Editing a minibinder against Tail protein

The target is Tail protein: MSLDDTAKEANIRDSLKKYMVDSIYTTEGIQLTFDKYLSTPSIQGHEVDKWVSINFGDMGLSELSIHDLTVICCTRKDGEGFKLAQLRDKVYKYLVDNTQTDGMARFPLYRSRATGTWTQLDGGFIVQEVMESRQFEADDGTKYKVLTVRLRFSSKV

The starting binder: GLSVEELVEIAKEEFKDLDADDEDFVFLLQKRLFEFVNFYFLNYGYSDDDVREFLELMQKTYPDIEMDFYFDDGYYFLYVQKKQ

Folding the sequences together gives this model.
Amino acid sequence: MSLDDTAKEANIRDSLKKYMVDSIYTTEGIQLTFDKYLSTPSIQGHEVDKWVSINFGDMGLSELSIHDLTVICCTRKDGEGFKLAQLRDKVYKYLVDNTQTDGMARFPLYRSRATGTWTQLDGGFIVQEVMESRQFEADDGTKYKVLTVRLRFSSKV
Amino acid sequence: GLSVEELVEIAKEEFKDLDADDEDFVFLLQKRLFEFVNFYFLNYGYSDDDVREFLELMQKTYPDIEMDFYFDDGYYFLYVQKKQ
């Protein structure tokens, strides 16, 4: 039995979720989904016209070397894509850090918790690169832009 | 555990410092509700119906505010806006 491997994957996913929740949802007030690609948040009777979808990539890696996140900025009722560009800018600022030599953000690593207590662990994640797509439009009129974020673990974050 | 009604009373006390005239009121309320719901309801045996009842009762205290939620990947996310 290897509780450490299971715990490491859970800690990684939860730490990345915490970063996105704290920044995009809590600080910016922007609705989030996870692993829902272009689906809107499922809120009965409400149309959500601006949201960000966080999609986890290669979650099978237990060695904490490289992880991909697909961050999809989504808008509706956005005729020229201006709201999408603004949304992309709000998201992008949490992926970069001009106080760092490489200009890229760092995400802390935490031990996952069940009741709201977070314990920061040694190390963290460094944004290695962000590949930005062009603007697309889905059949339902959703405009979207994909930021593919490659992260790597670093013992010195 | 606490009943939904007891949780409403706790939230009203914890939120009493929110200023309804603040231009950021709706944003601050959404943030406080997010923190509250995920602290008191998550992993304590409450159902989605309990969270819905909680928000319905909270709207009695904030009658000009529409509140709803969705659950995604281990979090209750709040949707809070002024009624049209």
């Amino acid at each position: 039995m290897s509780l450490d491997d299971t715990a490491k994957e859970a800690n990684i996913r939860d730490s990345l979720k915490k970063y996105m929740v704290d920044s995009i949802y809590t600080t910016e007030g922007i609705q989030l989904t996870f692993d829902k690609y272009l689906s809107t948040p499922s809120i009965q009777g409400h149309e959500v016209d601006k949201w960000v979808s966080i999609n986890f990539g290669d979650m099978g890696l237990s060695e904490l070397s490289i992880h991909d996140l697909t961050v999809i900025c989504c808008t509706r009722k956005d005729g020229e894509g201006f709201k999408l560009a603004q949304l992309r800018d709000k998201v992008y600022k949490y992926l970069v850090d001009n106080t760092q030599t490489d200009g890229m953000a760092r995400f802390p690593l935490y031990r996952s918790r069940a009741t709201g207590t977070w314990t920061q662990l040694d190390g963290g994640f460094i944004v290695q690169e962000v590949m930005e797509s062009r603007q697309f439009e889905a059949d339902d009129g959703t405009k979207y832009k994909v930021l593919t974020v490659r992260l790597r673990f670093s013992s010195k974050v | 555990g606490l009943s939904v009604e007891e949780l409403v009373e706790i939230a009203k006390e914890e939120f009493k410092d929110l200023d309804a005239d603040d231009e950021d009121f709706v944003f601050l309320l959404q943030k406080r509700l997010f923190e509250f719901v995920n602290f008191y309801f998550l992993n304590y045996g409450y159902s989605d119906d309990d969270v819905r009842e909680f928000l319905e009762l909270m709207q009695k205290t904030y009658p000009d505010i529409e509140m709803d939620f969705y659950f995604d990947d281990g979090y209750y996310f709040l949707y809070v806006q002024k009624k049209q």

Every structure and outcome here is a computed prediction about the interface, and none has been measured in an experiment.

The first design is D68Q + D72Y, written from here on as D68->Q + D72->Y, both on the binder's first strand. D68 rests against target I43 and H46, while D72 touches target T33, hydrogen-bonds to the target F34 backbone and forms a salt bridge with K36. Predicted association is strongly disfavored relative to the start. No reliable pose emerges, and losing the charge pair is one possible cause.

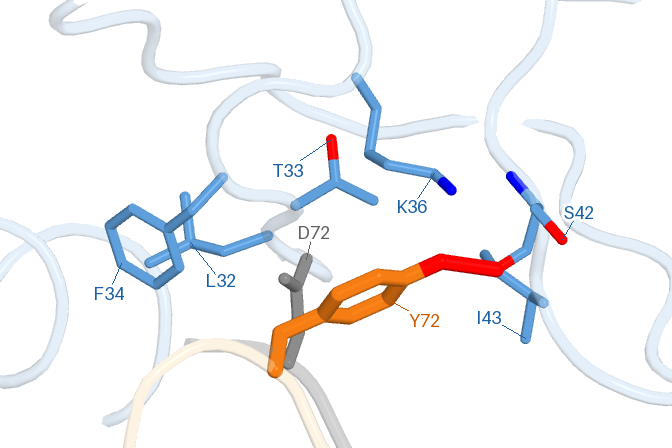
D72->Y near target T33, F34 and K36, with the old side chain gray, the new one orange and target residues blue. Each close-up shows one of several predicted models, with close polar atoms joined by dashes; the text follows the consensus of the predictions, so the two can differ.

Next comes F27->H + L78->I. F27, on the binder's second helix, lies against target T27 and G29, and the backbone of L78, on its second strand, hydrogen-bonds to target Y25 and Q31. The model expects improved binding, making this the running best. H27 bonds to the backbone of target T26 and T27 and touches E28, while binder Q30 gains bonds to target G29 and Q31. I78 keeps the same contacts, so histidine's polar ring is the likelier contributor, though neither edit is isolated.

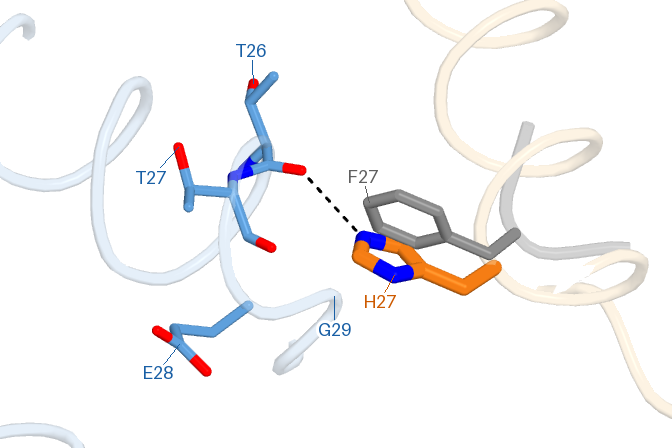
F27->H beside target T26, T27, E28 and G29.

In D22->S + D72->E + D73->E + Q81->K, D22 has no stable contact and Q81 grazes target H46. D72 pairs with target K36, and loop residue D73 with target R13 and K17. Here the edits raise predicted binding, and all are carried forward. Both glutamates keep the salt bridges, and E72 also nestles against target T33, F34 and K36. The extra reach may help, even with E73 near the like charge of target D35.

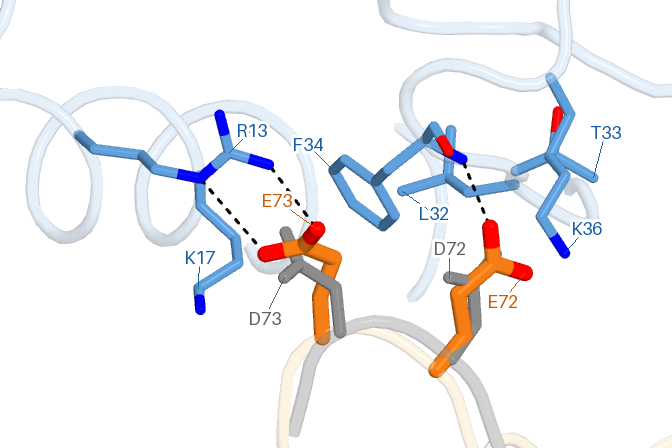
D72->E + D73->E with target R13, K17, F34 and K36.

L28->N + E72->D changes a helix residue with no lasting target contact and shortens the acid facing target K36. Computed association is disfavored relative to the running best. D72 keeps its salt bridge and hydrogen bond but loses packing against target T33 and K36, suggesting that length matters.

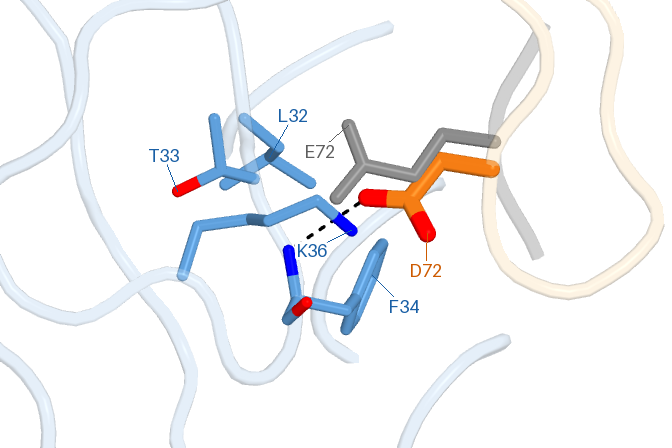
E72->D beside target T33, F34 and K36.

The next design is F34->M + N43->F + E66->D + I78->R. Binder F34, on the second helix, sits against target V21 and Y25. N43 brushes target A114 and T115, E66 touches target H46, and the I78 backbone bonds to target Y25 and Q31. The model expects greatly diminished binding. It finds no dependable pose, so the damage cannot be traced to one edit.

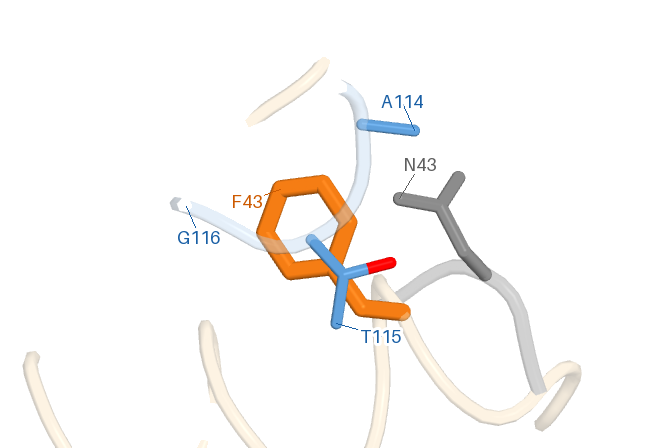
N43->F, laid onto the earlier pose, near target A114, T115 and G116.

H27->F + Y70->L replaces the histidine bonded to target T26 and T27, plus a first-strand tyrosine that bonds to target Q31 and the L32 backbone and leans on P41 and I43. Here the pair sharply lowers predicted binding. The binder cannot be placed with confidence, perhaps because neither new side chain can form hydrogen bonds.

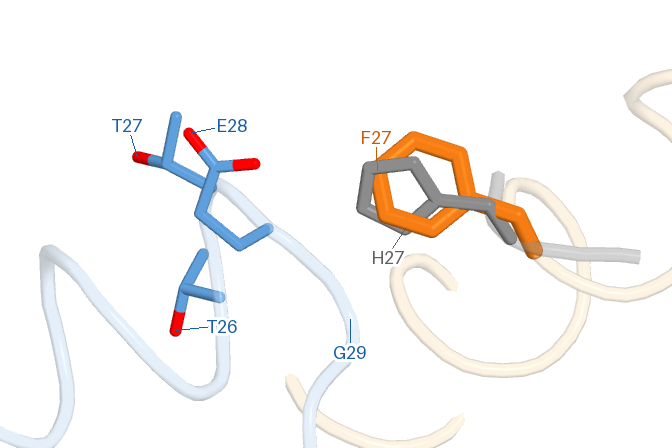
H27->F near target T26, T27 and E28.

In Y44->K + D68->A, loop residue Y44 makes no regular contact, while D68 touches target I43 and H46. Predicted association is favored over the running best, and both edits stay. A68 touches only target H46, and binder Y79 loses contact with target V48. Removing an acid beside the hydrophobic target I43 might help, but the contacts do not explain the gain.

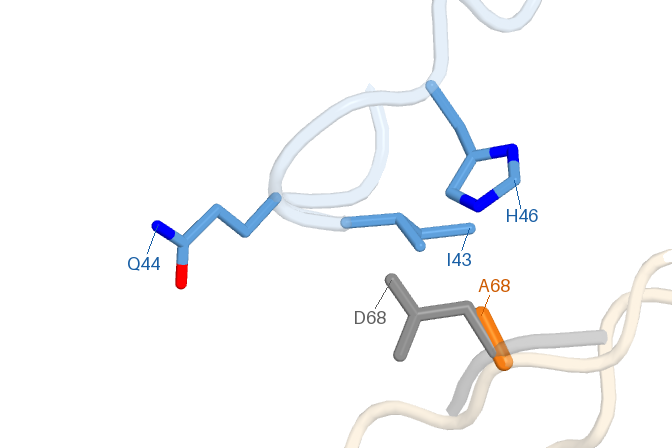
D68->A with target I43, Q44 and H46.

E72->V + F77->V alters the partner of target K36 and a second-strand ring lying against target V21, Y25 and F34. The model expects much weaker binding. No convincing pose remains, plausibly because valine supplies neither the charge at one site nor the bulk at the other.

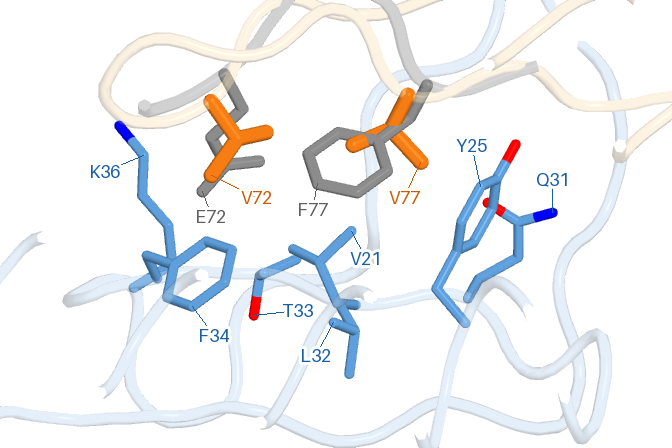
E72->V + F77->V among target V21, Y25, F34 and K36.

Y75->Q + I78->V edits the second strand, where Y75 lies against target K17, V21 and R113, and I78 makes its backbone bonds. Here predicted binding falls. Q75 only skims target K17 and V21, V78 loses the bond to target Q31, and binder E73 loses its salt bridge to target K17. The tyrosine ring may help hold that lysine in place.

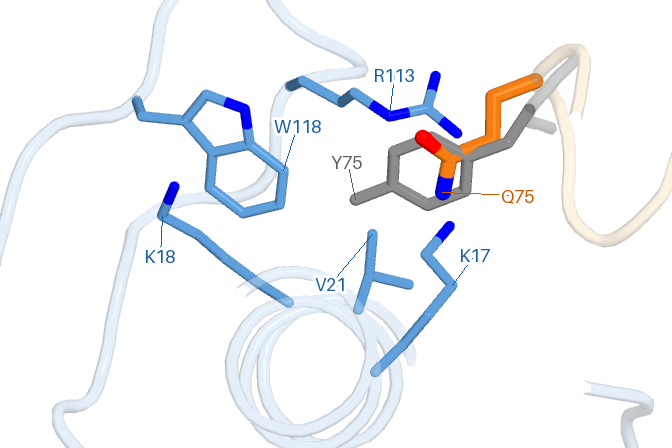
Y75->Q near target K17, V21 and R113.

Then comes Q30->N + F34->A + N38->Q + Y79->T. On the binder's helix, Q30 bonds to target G29 and Q31, F34 covers target V21 and Y25, and N38 has no stable contact. Strand residue Y79 meets target Q31, I43 and H46. Modelled association is strongly disfavored relative to the running best. T79 bonds to target H46, but N30 hardly reaches its partners, A34 loses target V21, and binder H27 loses its hydrogen bonds. Shorter side chains probably let the helix shift.

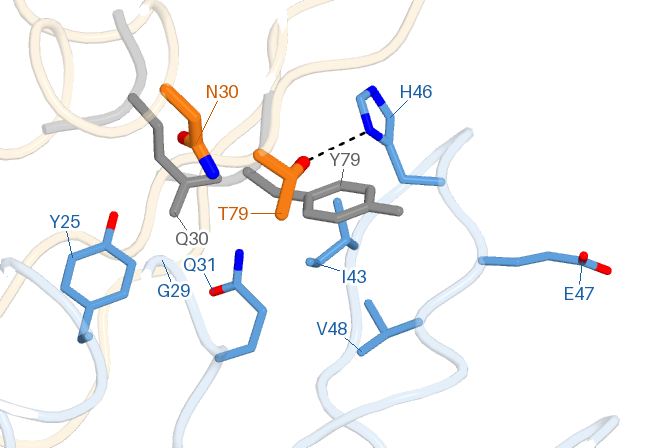
Y79->T + Q30->N with target G29, Q31, I43 and H46.

H27->F + E73->D restores two starting residues, where H27 bonds to the target backbone and E73 pairs with target R13 and K17. The model expects greatly diminished binding. D73 keeps both salt bridges, whereas F27 touches target T27, E28 and G29 without hydrogen bonds. That points toward the histidine, without proving it.

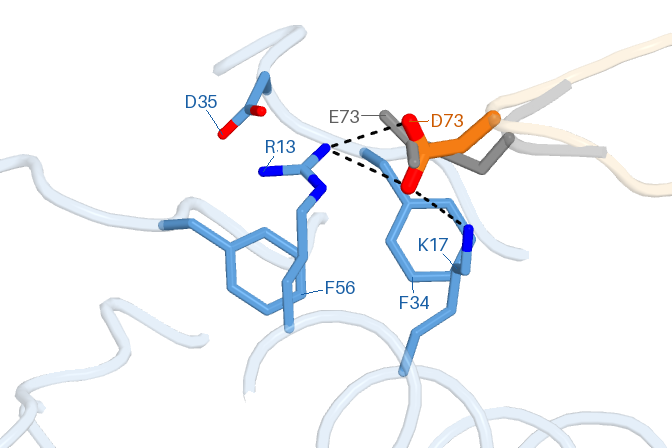
E73->D near target R13, K17, F34 and D35.

F34->L + Y70->P swaps the ring against target V21 and Y25 and the tyrosine bonded to target Q31 and L32. Here predicted binding drops steeply. No reliable pose is found. Proline removes the hydroxyl and tends to disrupt strands, though the leucine may contribute too.

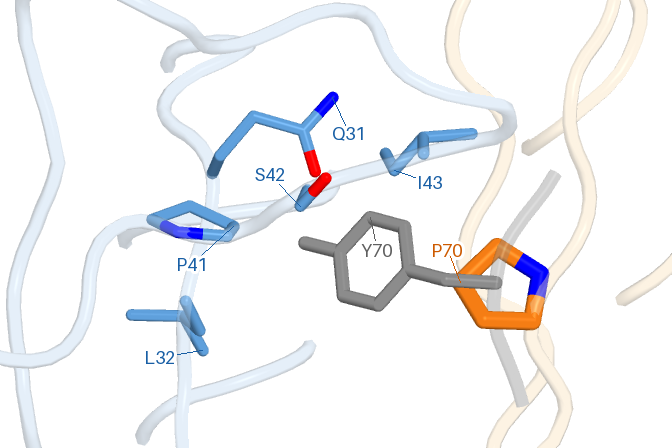
Y70->P beside target Q31, L32, P41 and I43.

H27->Y + F34->W enlarges two helix residues, one bonded to target T26 and T27, the other resting on target V21 and Y25. Computed association is heavily disfavored relative to the running best. Y27 and W34 both retain those interactions, so the contacts leave the loss unexplained. The larger rings may be harder to accommodate.

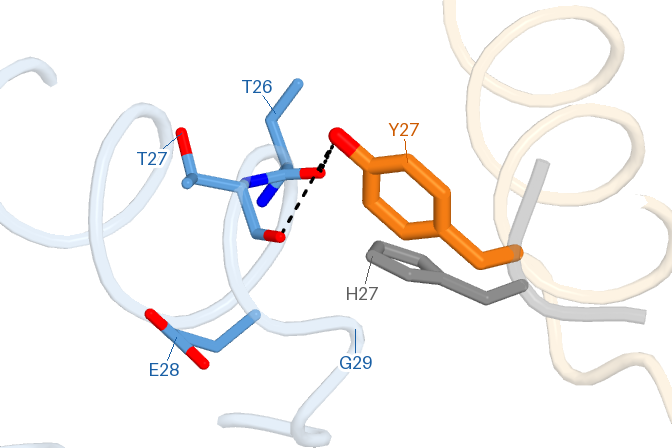
H27->Y with target T26, T27, E28 and G29.

In L42->V + I78->Y, loop residue L42 grazes target R113, and the I78 backbone bonds to target Y25 and Q31. The model expects much poorer binding. The contacts are unchanged and offer no explanation, though an effect on the binder's own fold is possible.

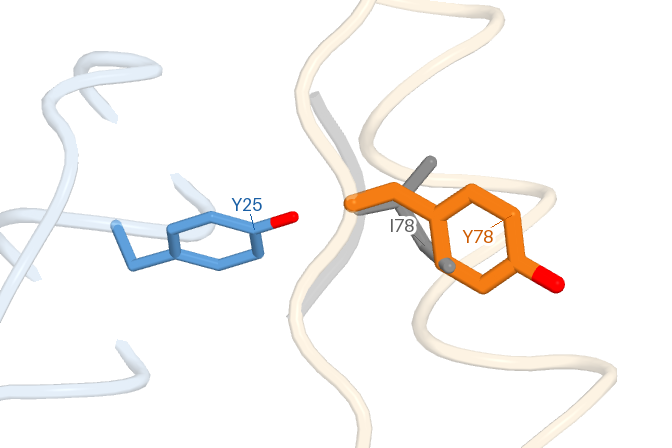
I78->Y beside target Y25.

F77->Y + Y79->H changes two second-strand rings, the first against target V21, Y25 and F34, the second against target Q31, I43 and H46. Here the edits greatly lower predicted binding. Y77 keeps its neighbors, and H79 hydrogen-bonds to target H46. Placing a hydroxyl in a hydrophobic patch could be costly, but the contacts show no clear cause.

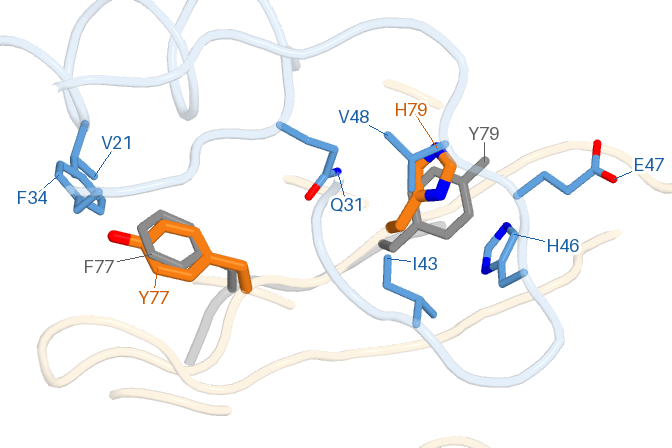
F77->Y + Y79->H among target V21, Q31, F34, I43 and H46.

Y70->L + E73->W + Y75->D + Y79->S replaces the acid paired with target R13 and K17, along with tyrosines whose target partners include V21, Q31, I43 and H46. Predicted association is strongly disfavored relative to the running best. No trustworthy pose results, probably because charge pairing and aromatic packing disappear together.

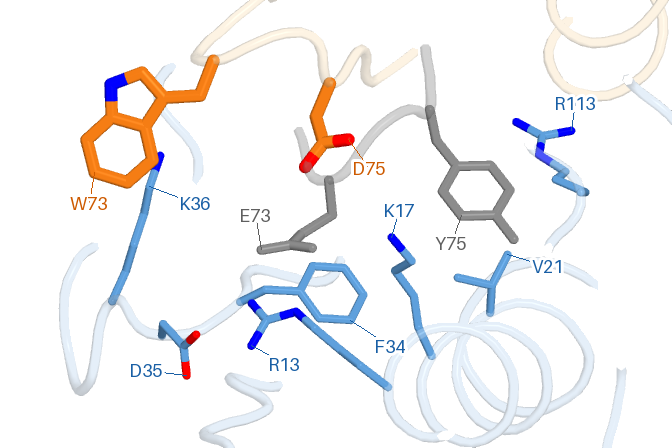
E73->W + Y75->D, laid onto the earlier pose, near target R13, K17, V21 and R113.

V8->A + E72->D trims a first-helix residue with no stable target contact and the glutamate lying along target T33, F34 and K36. The model expects diminished binding. D72 holds only the salt bridge, losing its packing and its bond to the target backbone. This again suggests that aspartate is too short, although it never appears as a lone edit.

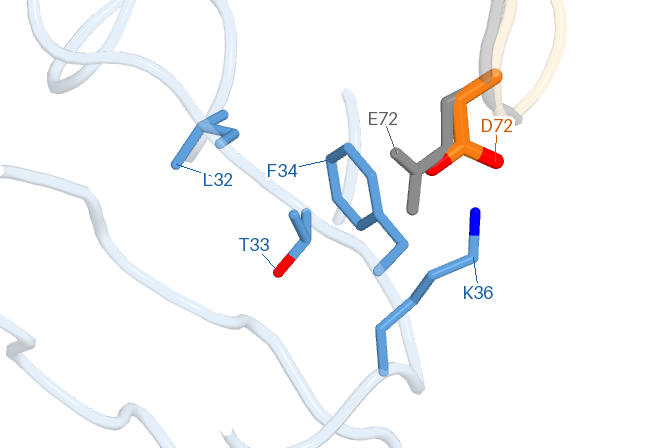
E72->D with target L32, T33, F34 and K36.

The best design overall carries D22->S + F27->H + Y44->K + D68->A + D72->E + D73->E + L78->I + Q81->K. Its interface is confidently modelled, and it is predicted to bind far better than the start.

Its sequence: GLSVEELVEIAKEEFKDLDADSEDFVHLLQKRLFEFVNFYFLNKGYSDDDVREFLELMQKTYPDIEMAFYFEEGYYFIYVKKKQ

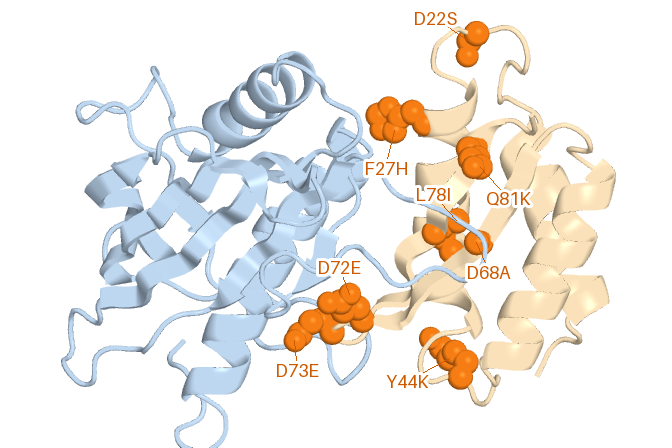
The final complex, with the target pale blue, the binder pale orange and side chains that differ from the start as orange spheres.

The predictions favor a binder that lays aromatic rings on the target's hydrophobic surfaces: phenylalanines at binder positions 34 and 77 against target V21 and Y25, Y75 against target K17, V21 and R113, and Y70 and Y79 around target I43. They also favor side chains that can hydrogen-bond to the target backbone, with binder H27 reaching target T26 and T27, Q30 reaching target G29, and Y70 reaching target L32.

Glutamates at binder positions 72 and 73 suit the target's positive K36, R13 and K17. Alanine suffices at binder position 68, and I78 engages through its backbone. Because edits always come in groups, single-position lessons remain inferences, but the predictions argue against shortening or neutralizing E72, returning phenylalanine to position 27, putting arginine or tyrosine at 78, and shrinking, enlarging or adding polarity to the aromatic side chains that carry the interface.